Side-chain swaps in a nanobody against a sigma-70 region 2 protein

The target is an RNA polymerase sigma-70 region 2 domain-containing protein.

Target sequence: MQPLSQRVIHQKQSADQQAGLSGDELFLIALKTHDPATFKVLYKRYSAALYGNIIRRVRDEEKAKLILEQTFCEAWQSFSQFDQTKFRIFTWINQFALQNIKKSTS

Starting nanobody, numbered sequentially rather than by an antibody scheme: EVQLVESGGGLVQPGGSLTLSCAASGFEVFIRAIAWYRQAPGKKRELVAAIDFDDDTNYMDSVKGRFTISRDNAKNSVYLQMNSLRAEDTAVYYCARRRPGSKEYGSWGQGTLVTVSS

The two are predicted to dock like this:
């Protein structure tokens, strides 16, 4: 019974490639399976905006880079817990940034 | 447990080349700043080169154009290519990672000795 579900998953991925499963859906799947290459794409996509949020508050370029680094490290370690039905991914990552900004001013 | 293990040091003539390796375990090199430091006898440990988590690099002035830091995520390793070596490059070389939430580097190993001599 359950071997059919694994065959369906394999065939589903092949059919999704042919049927055009959205790039955002594939991207999130790769992130949740801890793919480092996909995580680097995530970094390049959002790092400038996150840095902008951080530097506005800390006003120290070196400290802002440290907070950005820690923010993405925490996101990497926590992606198995990301729920796209509750958060957009940028909003979810930005919560780590806000927490790390708060820690740096305490 | 976080560990960084340096290798690739040796004796080389002035003008020669070496490649140092830094193998990491307990964390992934792609998400942390990694740096090479060196310490000559009787001197303080000094930053030689760093690569941050988005692959931006910086170098001390005396090694710019001669040394190249790089990262191989598949091997979880960082390298220092050293070209046009000079006697003043003689030192024990260490790699280190940036400590979480800090400007400081840590997780020092035993280092690898580079000797530049005729």
């Amino acid at each position: 019974m359950q071997p059919l579900s694994q065959r369906v998953i394999h065939q589903k991925q092949s059919a999704d490639q042919q049927a055009g499963l959205s790039g955002d859906e594939l991207f999130l799947i790769a992130l949740k399976t801890h793919d480092p290459a996909t995580f680097k794409v995530l970094y390049k996509r959002y790092s400038a905006a996150l840095y902008g949020n951080i530097i506005r508050r800390v006003r120290d370029e070196e400290k802002a880079k440290l907070i950005l680094e820690q923010t993405f490290c925490e996101a990497w370690q926590s992606f198995s817990q990301f729920d796209q039905t509750k958060f957009r991914i940028f909003t979810w990552i930005n919560q780590f940034a806000l927490q790390n900004i708060k820690k740096s001013t305490s | 447990e976080v560990q960084l293990v340096e290798s690739g040091g040796g004796l080389v003539q002035p003008g020669g080349s070496l490649t140092l390796s830094c193998a990491a375990s307990g964390f992934e090199v792609f998400i942390r700043a990694i740096a090479w430091y060196r310490q000559a006898p009787g001197k303080k440990r000094e930053l030689v080169a760093a690569i941050d988590f988005d692959d931006d690099t910086n170098y001390m002035d005396s090694v710019k154009g001669r040394f190249t830091i790089s990262r191989d995520n598949a091997k979880n390793s960082v390298y220092l290519q050293m070209n046009s070596l000079r006697a003043e490059d003689t030192a024990v070389y260490y790699c280190a990672r940036r400590r979480p939430g800090s400007k400081e580097y840590g997780s020092w190993g035993q280092g690898t000795l580079v000797t530049v001599s005729s």

All structures and binding effects described here come from a prediction model, not from laboratory measurements.

What does E28I do in the nanobody's CDR1 loop? Prediction: it is expected to reduce affinity. Glu28 lies against the target's Trp76, and with isoleucine the model cannot place the nanobody reliably. A hydrophobic group seems a natural partner for tryptophan, but glutamate's reach or polar tip may matter more. The starting sequence remains the working design, the best so far and the base for each new mutant.

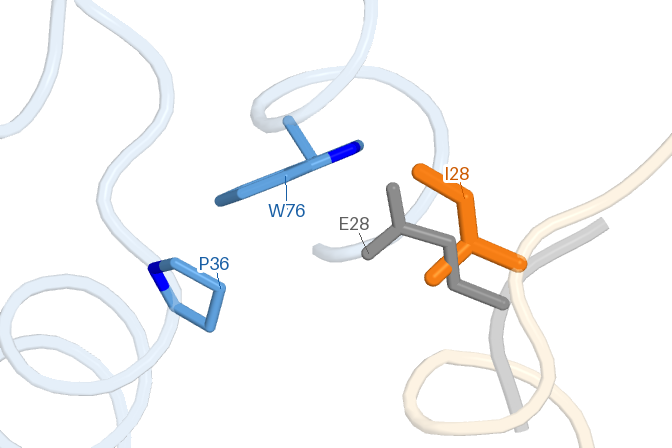
E28I near target Pro36 and Trp76, with the old side chain in gray, the new one in orange and target residues in blue. Throughout, dashed lines are the polar contacts of just the one model drawn; some don't hold up in repeat predictions, and the text doesn't count them.

How about I31K, in the same loop? Prediction: this mutant is a poorer predicted binder and is dropped. Ile31 sits against the target's Phe39, Cys73 and Trp76, while the lysine version has no dependable pose. Pushing a charge into such a hydrophobic patch is probably costly.

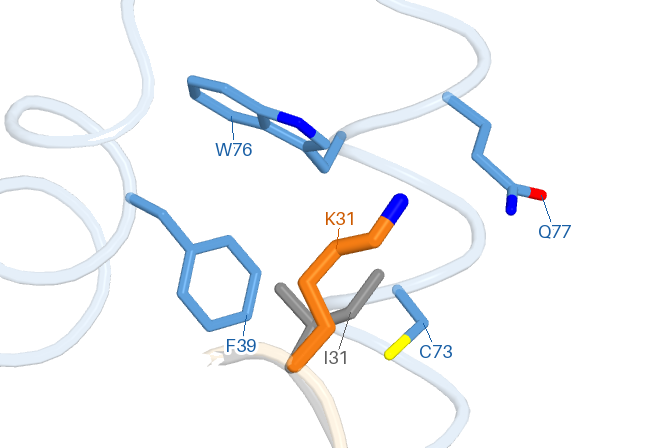
I31K with target Phe39, Cys73, Trp76 and Gln77.

What if E28F+S102Y adds aromatic rings to CDR1 and CDR3? Prediction: the pair is expected to hurt, and neither swap is kept. Beforehand, Glu28 meets target Trp76 and Ser102 only grazes target Leu66. The mutant's placement is uncertain, so contacts cannot tell us which ring is responsible.

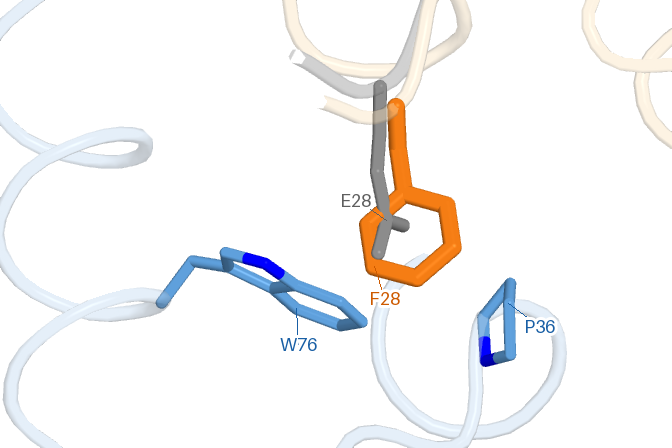
The E28F swap beside target Pro36 and Trp76.

How does R98Y fare in CDR3? Prediction: it is expected to lower affinity, so arginine stays. Arg98 rests on target Leu66 and forms a salt bridge with target Glu69. Tyrosine has no positive charge to offer that glutamate, which may be why no convincing complex emerges.

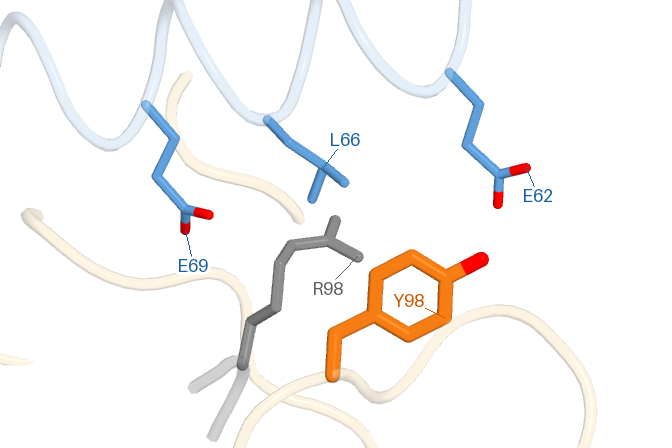
R98Y laid onto the earlier design's pose, with target Glu62, Leu66 and Glu69.

What happens with R32S+F53R, spanning CDR1 and CDR2? Prediction: the result is a poorer predicted binder, which is set aside. Arg32 hydrogen-bonds to target Gln70 and touches Cys73, while the nanobody's Phe53 nestles against target Tyr43, Leu68 and Glu69. The mutant has no reliable pose. Serine's short reach or the loss of the aromatic ring could each be to blame.

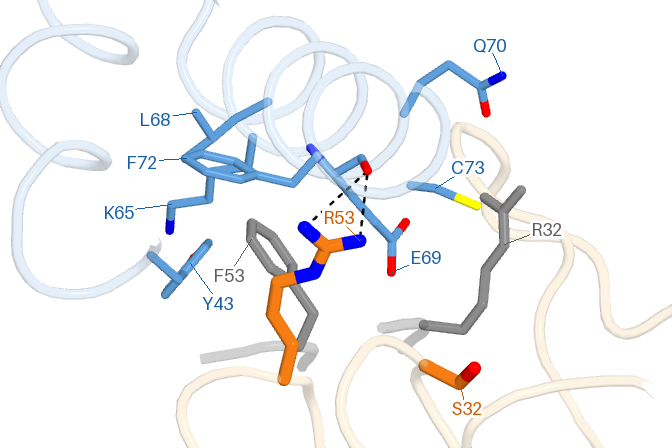
R32S+F53R among target Tyr43, Lys65, Leu68, Glu69, Gln70, Phe72 and Cys73.

What does histidine offer in R98H? Prediction: the swap is expected to hurt and is not adopted. The model finds no clear docking arrangement. Histidine is shorter than arginine and mostly uncharged at neutral pH, so it is unlikely to reproduce the salt bridge to target Glu69.

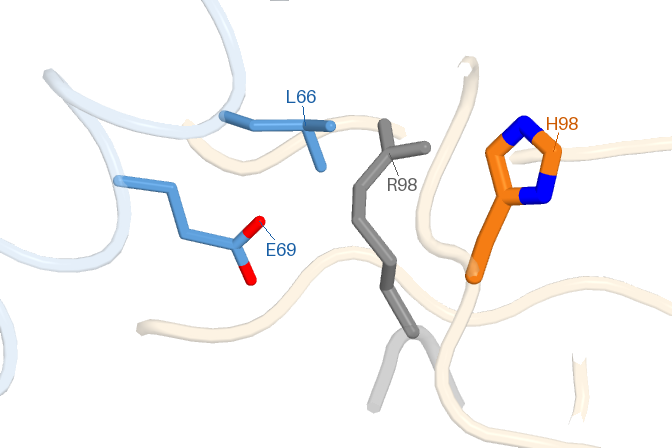
R98H beside target Leu66 and Glu69.

And F53R by itself? Prediction: reduced affinity is expected, leaving the working design unchanged. The ring that met target Tyr43 and Leu68 becomes a flexible, charged chain, and the binding position becomes uncertain. This swap is enough to do harm without R32S, whose own effect remains unknown.

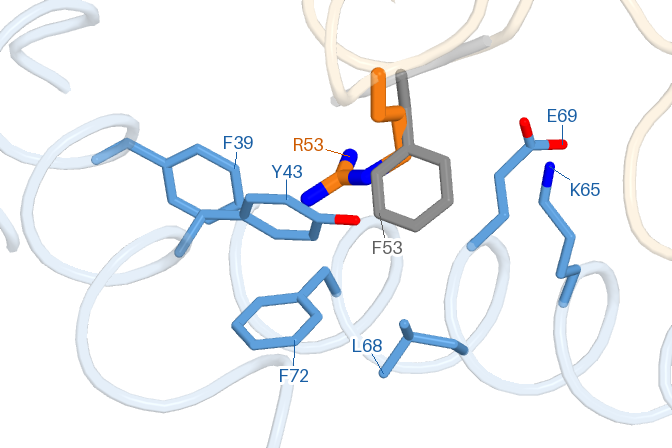
F53R with target Phe39, Tyr43, Lys65, Leu68, Glu69 and Phe72.

What comes of R98W? Prediction: it makes a poorer predicted binder, and Arg98 is retained. Tryptophan could in principle cover target Leu66, but no trustworthy pose results. Tyrosine, histidine and tryptophan all falling short suggests that this position needs a long, positive side chain facing target Glu69.

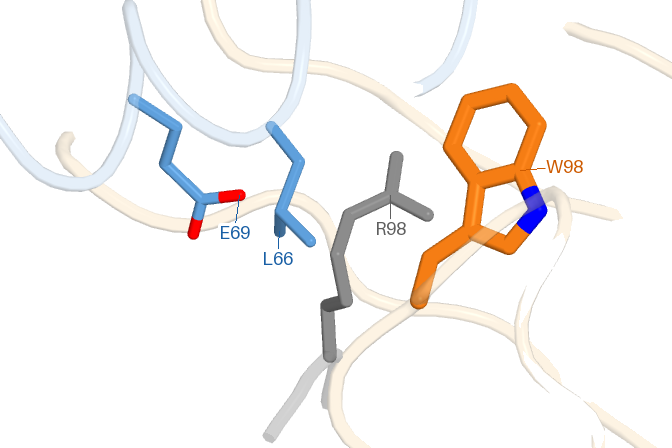
R98W next to target Leu66 and Glu69.

How does CDR3 respond to G101P? Prediction: the swap is expected to enhance affinity, and it enters the working design. Gly101 just brushes target Gln70, and proline makes only light contact with target Leu66 and Gln70. Its neighbor Pro100, however, gains packing against target Leu66 and Glu69, so proline may be stiffening the loop in a useful shape. That apparently outweighs losing the hydrogen bond from Arg32 to target Gln70 and bringing the nanobody's Asp52 near the like charge of target Glu69.

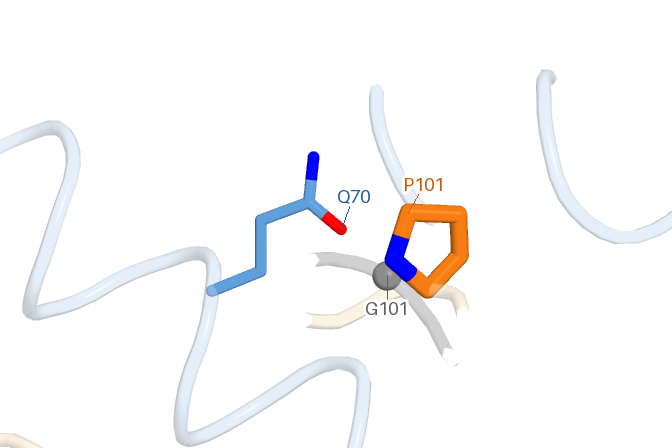
G101P beside target Gln70.

What about R99E+P100H, just before that position? Prediction: this is a far poorer predicted binder and is discarded. Arg99 has no steady target contact, and Glu99 merely skims target Leu66. Pro100 lies against target Leu66, Glu69 and Gln70, whereas His100 meets the target's Lys103 instead. The nanobody's Arg32 regains its hydrogen bond, but Arg98 loses its salt bridge. Either swap could be disturbing the loop.

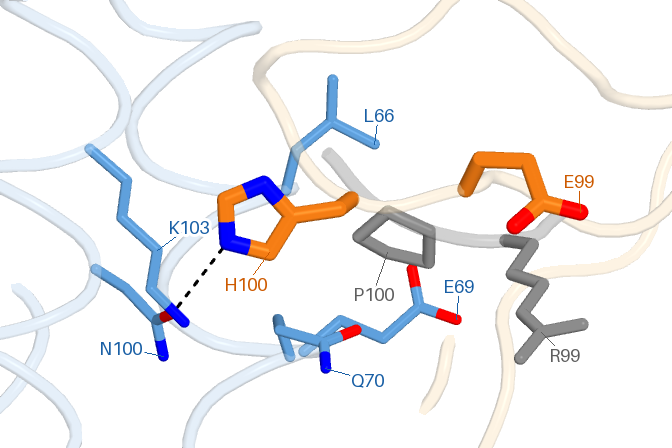
R99E+P100H with target Leu66, Glu69, Gln70, Asn100 and Lys103.

What does I31M change in CDR1? Prediction: it is expected to help, and joins G101P in the working design. Isoleucine touches target Phe39, Cys73 and Trp76; methionine keeps Phe39 and trades the others for Tyr43 and Phe72. The nanobody's Glu28 also gains a hydrogen bond to target Trp76. Methionine is flexible like lysine but uncharged, which plausibly lets it settle among the aromatic rings.

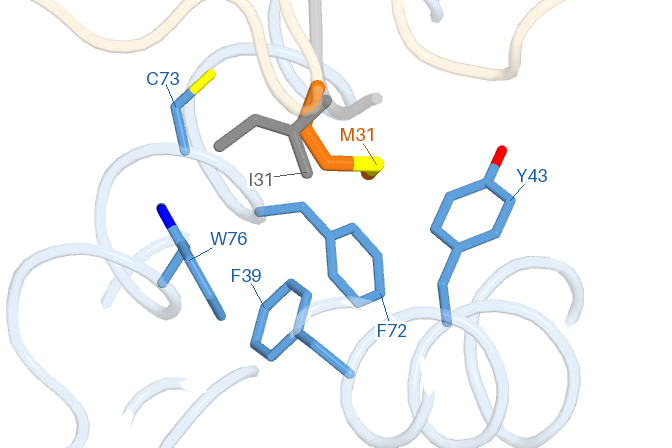
I31M among target Phe39, Tyr43, Phe72, Cys73 and Trp76.

What is the effect of P100S? Prediction: it is expected to reduce affinity sharply, so proline stays. Pro100 presses against target Glu69 and Gln70, but serine makes no lasting contact. The nanobody shifts, and its Arg98 loses both the packing on target Leu66 and the salt bridge to Glu69. Proline's rigid ring may therefore help position that arginine.

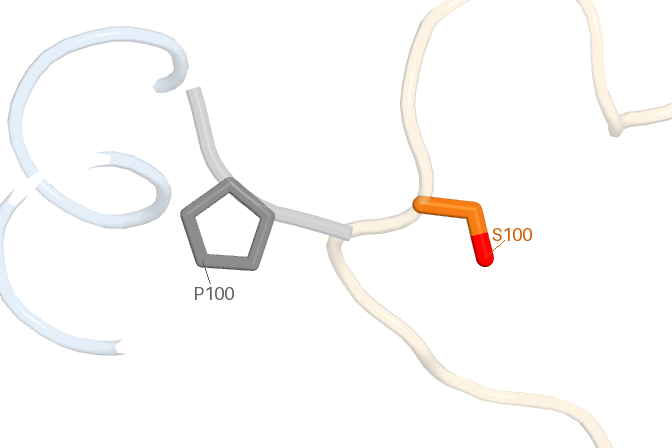
P100S with the old binder laid onto the new pose and no target residue close enough to draw.

What does an added hydroxyl do in F53Y? Prediction: the mutant is a much poorer predicted binder and is not carried forward. Phe53 fits against target Tyr43, Leu68 and Glu69, yet with tyrosine the model cannot settle on a complex. The hydroxyl may be hard to accommodate in this working design, though there are no dependable contacts to show why.

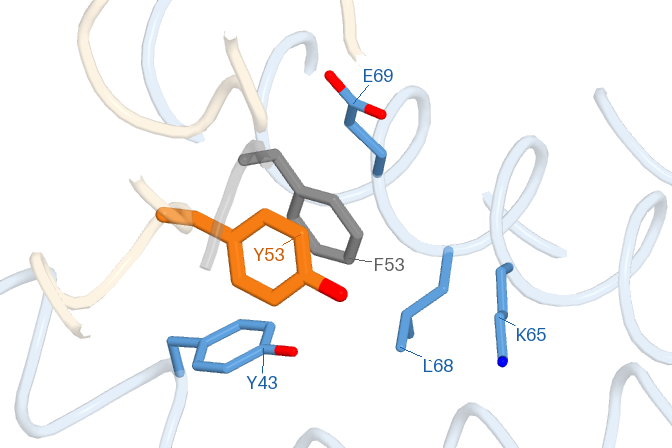
F53Y with target Tyr43, Lys65, Leu68 and Glu69.

How does a larger CDR1 ring, F30W, perform? Prediction: it is expected to hurt badly, and Phe30 remains. Both rings contact target Pro36, Phe39 and Trp76, but tryptophan gives up Lys40. The nanobody's Glu28 loses its hydrogen bond to target Trp76, and its Met31 trades target Tyr43 for Cys73 and Trp76. The extra bulk seems to undo much of the arrangement that came with I31M.

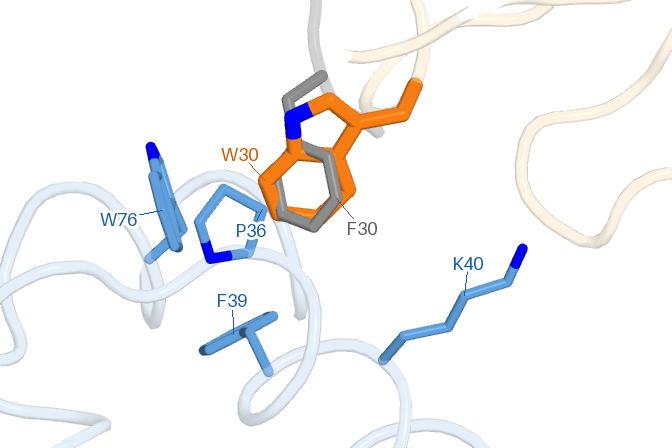
F30W against target Pro36, Phe39, Lys40 and Trp76.

And the same enlargement in CDR2, F53W? Prediction: a large reduction in affinity is expected, so the swap is rejected. Tryptophan keeps phenylalanine's contacts with target Tyr43, Leu68 and Glu69 and adds Phe72. However, the nanobody's Ala33 loses its backbone hydrogen bond to target Glu69, and its Arg98 comes off target Leu66. The added surface probably cannot repay those losses.

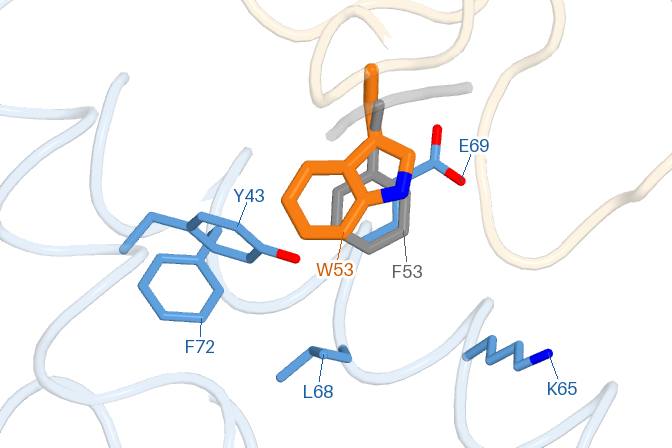
F53W with target Tyr43, Lys65, Leu68, Glu69 and Phe72.

What if that side chain shrinks, as in F53S? Prediction: serine gives a far poorer predicted binder, and the working design stands. No reliable pose is found. A small polar group presumably leaves empty the space that the ring fills beside target Tyr43 and Leu68.

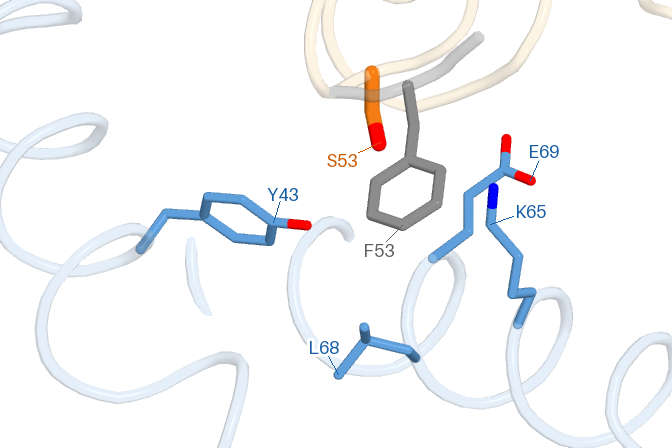
F53S laid onto the earlier design's pose, with target Tyr43, Lys65, Leu68 and Glu69.

What does P101W bring to CDR3? Prediction: it is expected to hurt considerably and is not kept. Where proline hardly reaches the target, tryptophan lies against target Ile67, Gln70 and Asn100. But the nanobody's Pro100 loses its packing on target Glu69 and Gln70, and its Glu28 loses the hydrogen bond to target Trp76. So large a ring may win its own contacts by displacing others.

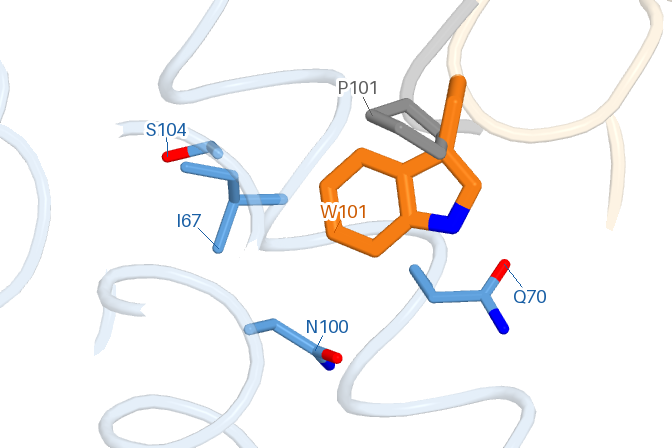
P101W with target Ile67, Gln70, Asn100 and Ser104.

How does the hydrophobic swap P100V turn out? Prediction: it is expected to reduce affinity greatly, so Pro100 stays. Valine holds none of proline's contacts with target Glu69 and Gln70, and the nanobody's Arg98 lets go of target Leu66 and Glu69. Its Arg97 and Arg99 form new salt bridges to target Glu69 and Glu62 respectively, though Arg99 also nears the positive target Lys65. With serine and valine both faring badly, proline's backbone constraint looks more important than hydrophobicity.

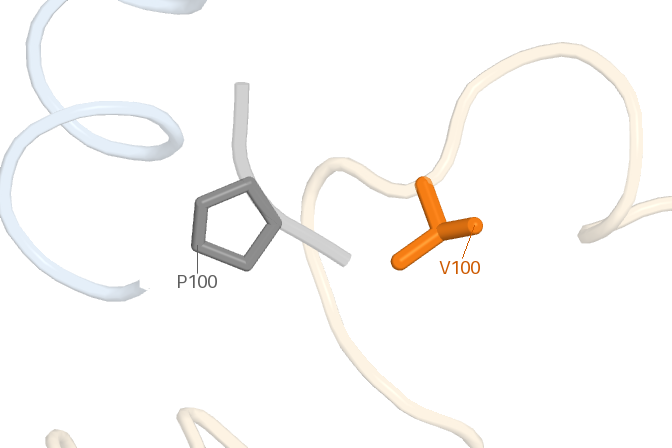
P100V with the old binder laid onto the new pose and no target residue near enough to show.

What happens when F53Y+P101L changes CDR2 and CDR3 together? Prediction: the pair makes a better predicted binder and becomes the working design. Tyr53 loses phenylalanine's contact with target Leu68, but still lies against target Tyr43 and Glu69 and adds a hydrogen bond to Tyr43. Leu101 replaces proline's glancing touch with packing against target Ile67, Gln70, Asn100 and Lys103. The nanobody's Arg32 recovers its hydrogen bond to target Gln70, while its Pro100 leaves target Glu69 but stays on Gln70.

Since F53Y alone is expected to hurt badly in the same background, leucine is what turns that result around, perhaps by anchoring CDR3 without tryptophan's bulk. P101L is not tested alone, so whether tyrosine contributes or is simply tolerated remains open.

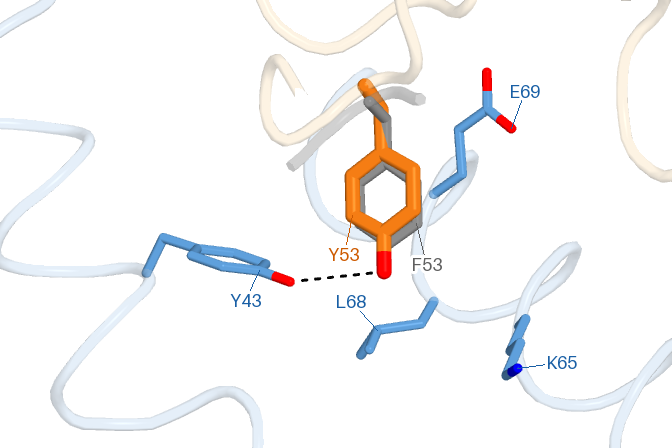
The F53Y swap of F53Y+P101L, with target Tyr43, Lys65, Leu68 and Glu69.

The best design overall is I31M+F53Y+G101L relative to the start. It is a far better predicted binder than the starting nanobody, and its interface is modelled with confidence.

Final sequence: EVQLVESGGGLVQPGGSLTLSCAASGFEVFMRAIAWYRQAPGKKRELVAAIDYDDDTNYMDSVKGRFTISRDNAKNSVYLQMNSLRAEDTAVYYCARRRPLSKEYGSWGQGTLVTVSS

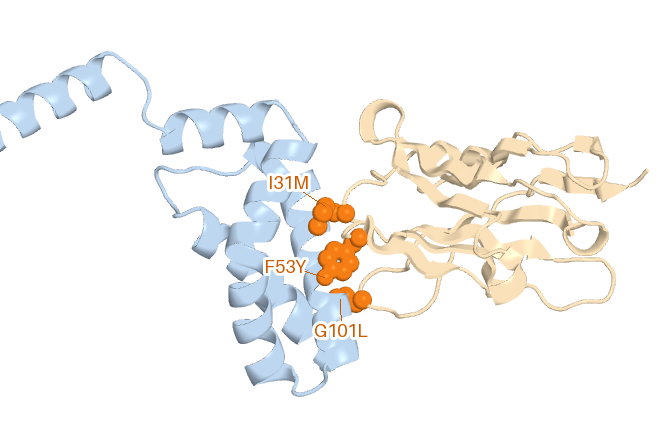
The whole final complex, with the target in pale blue, the nanobody in pale orange and side chains that differ from the start as orange spheres.

So what does this target want from a binder? The predictions favor hydrophobic side chains of measured size on the target patch formed by Pro36, Phe39, Tyr43, Phe72 and Trp76: phenylalanine at nanobody position 30 and flexible methionine at 31. Position 53 prefers a single aromatic ring, with tyrosine favored only alongside Leu101. In CDR3, the preferred combination is rigid Pro100 against target Gln70 and medium-sized Leu101 reaching target Ile67, Asn100 and Lys103.

The predictions also favor keeping the polar contacts around that packing. Target Glu69 takes a salt bridge from the nanobody's Arg98 and a backbone hydrogen bond from its Ala33. The nanobody's Glu28 hydrogen-bonds to target His34 and Trp76, its Arg32 bonds to target Gln70, and its Asp55 pairs with target Lys40, although no single swap tests those last two.

They disfavor lysine at nanobody position 31, hydrophobic replacements for Glu28, rings in place of Arg98, arginine or serine at 53, giving up Pro100, and tryptophan at 30, 53 or 101. A bigger side chain that adds contacts can still be expected to hurt, and a swap that is disfavored alone can belong to a favored pair.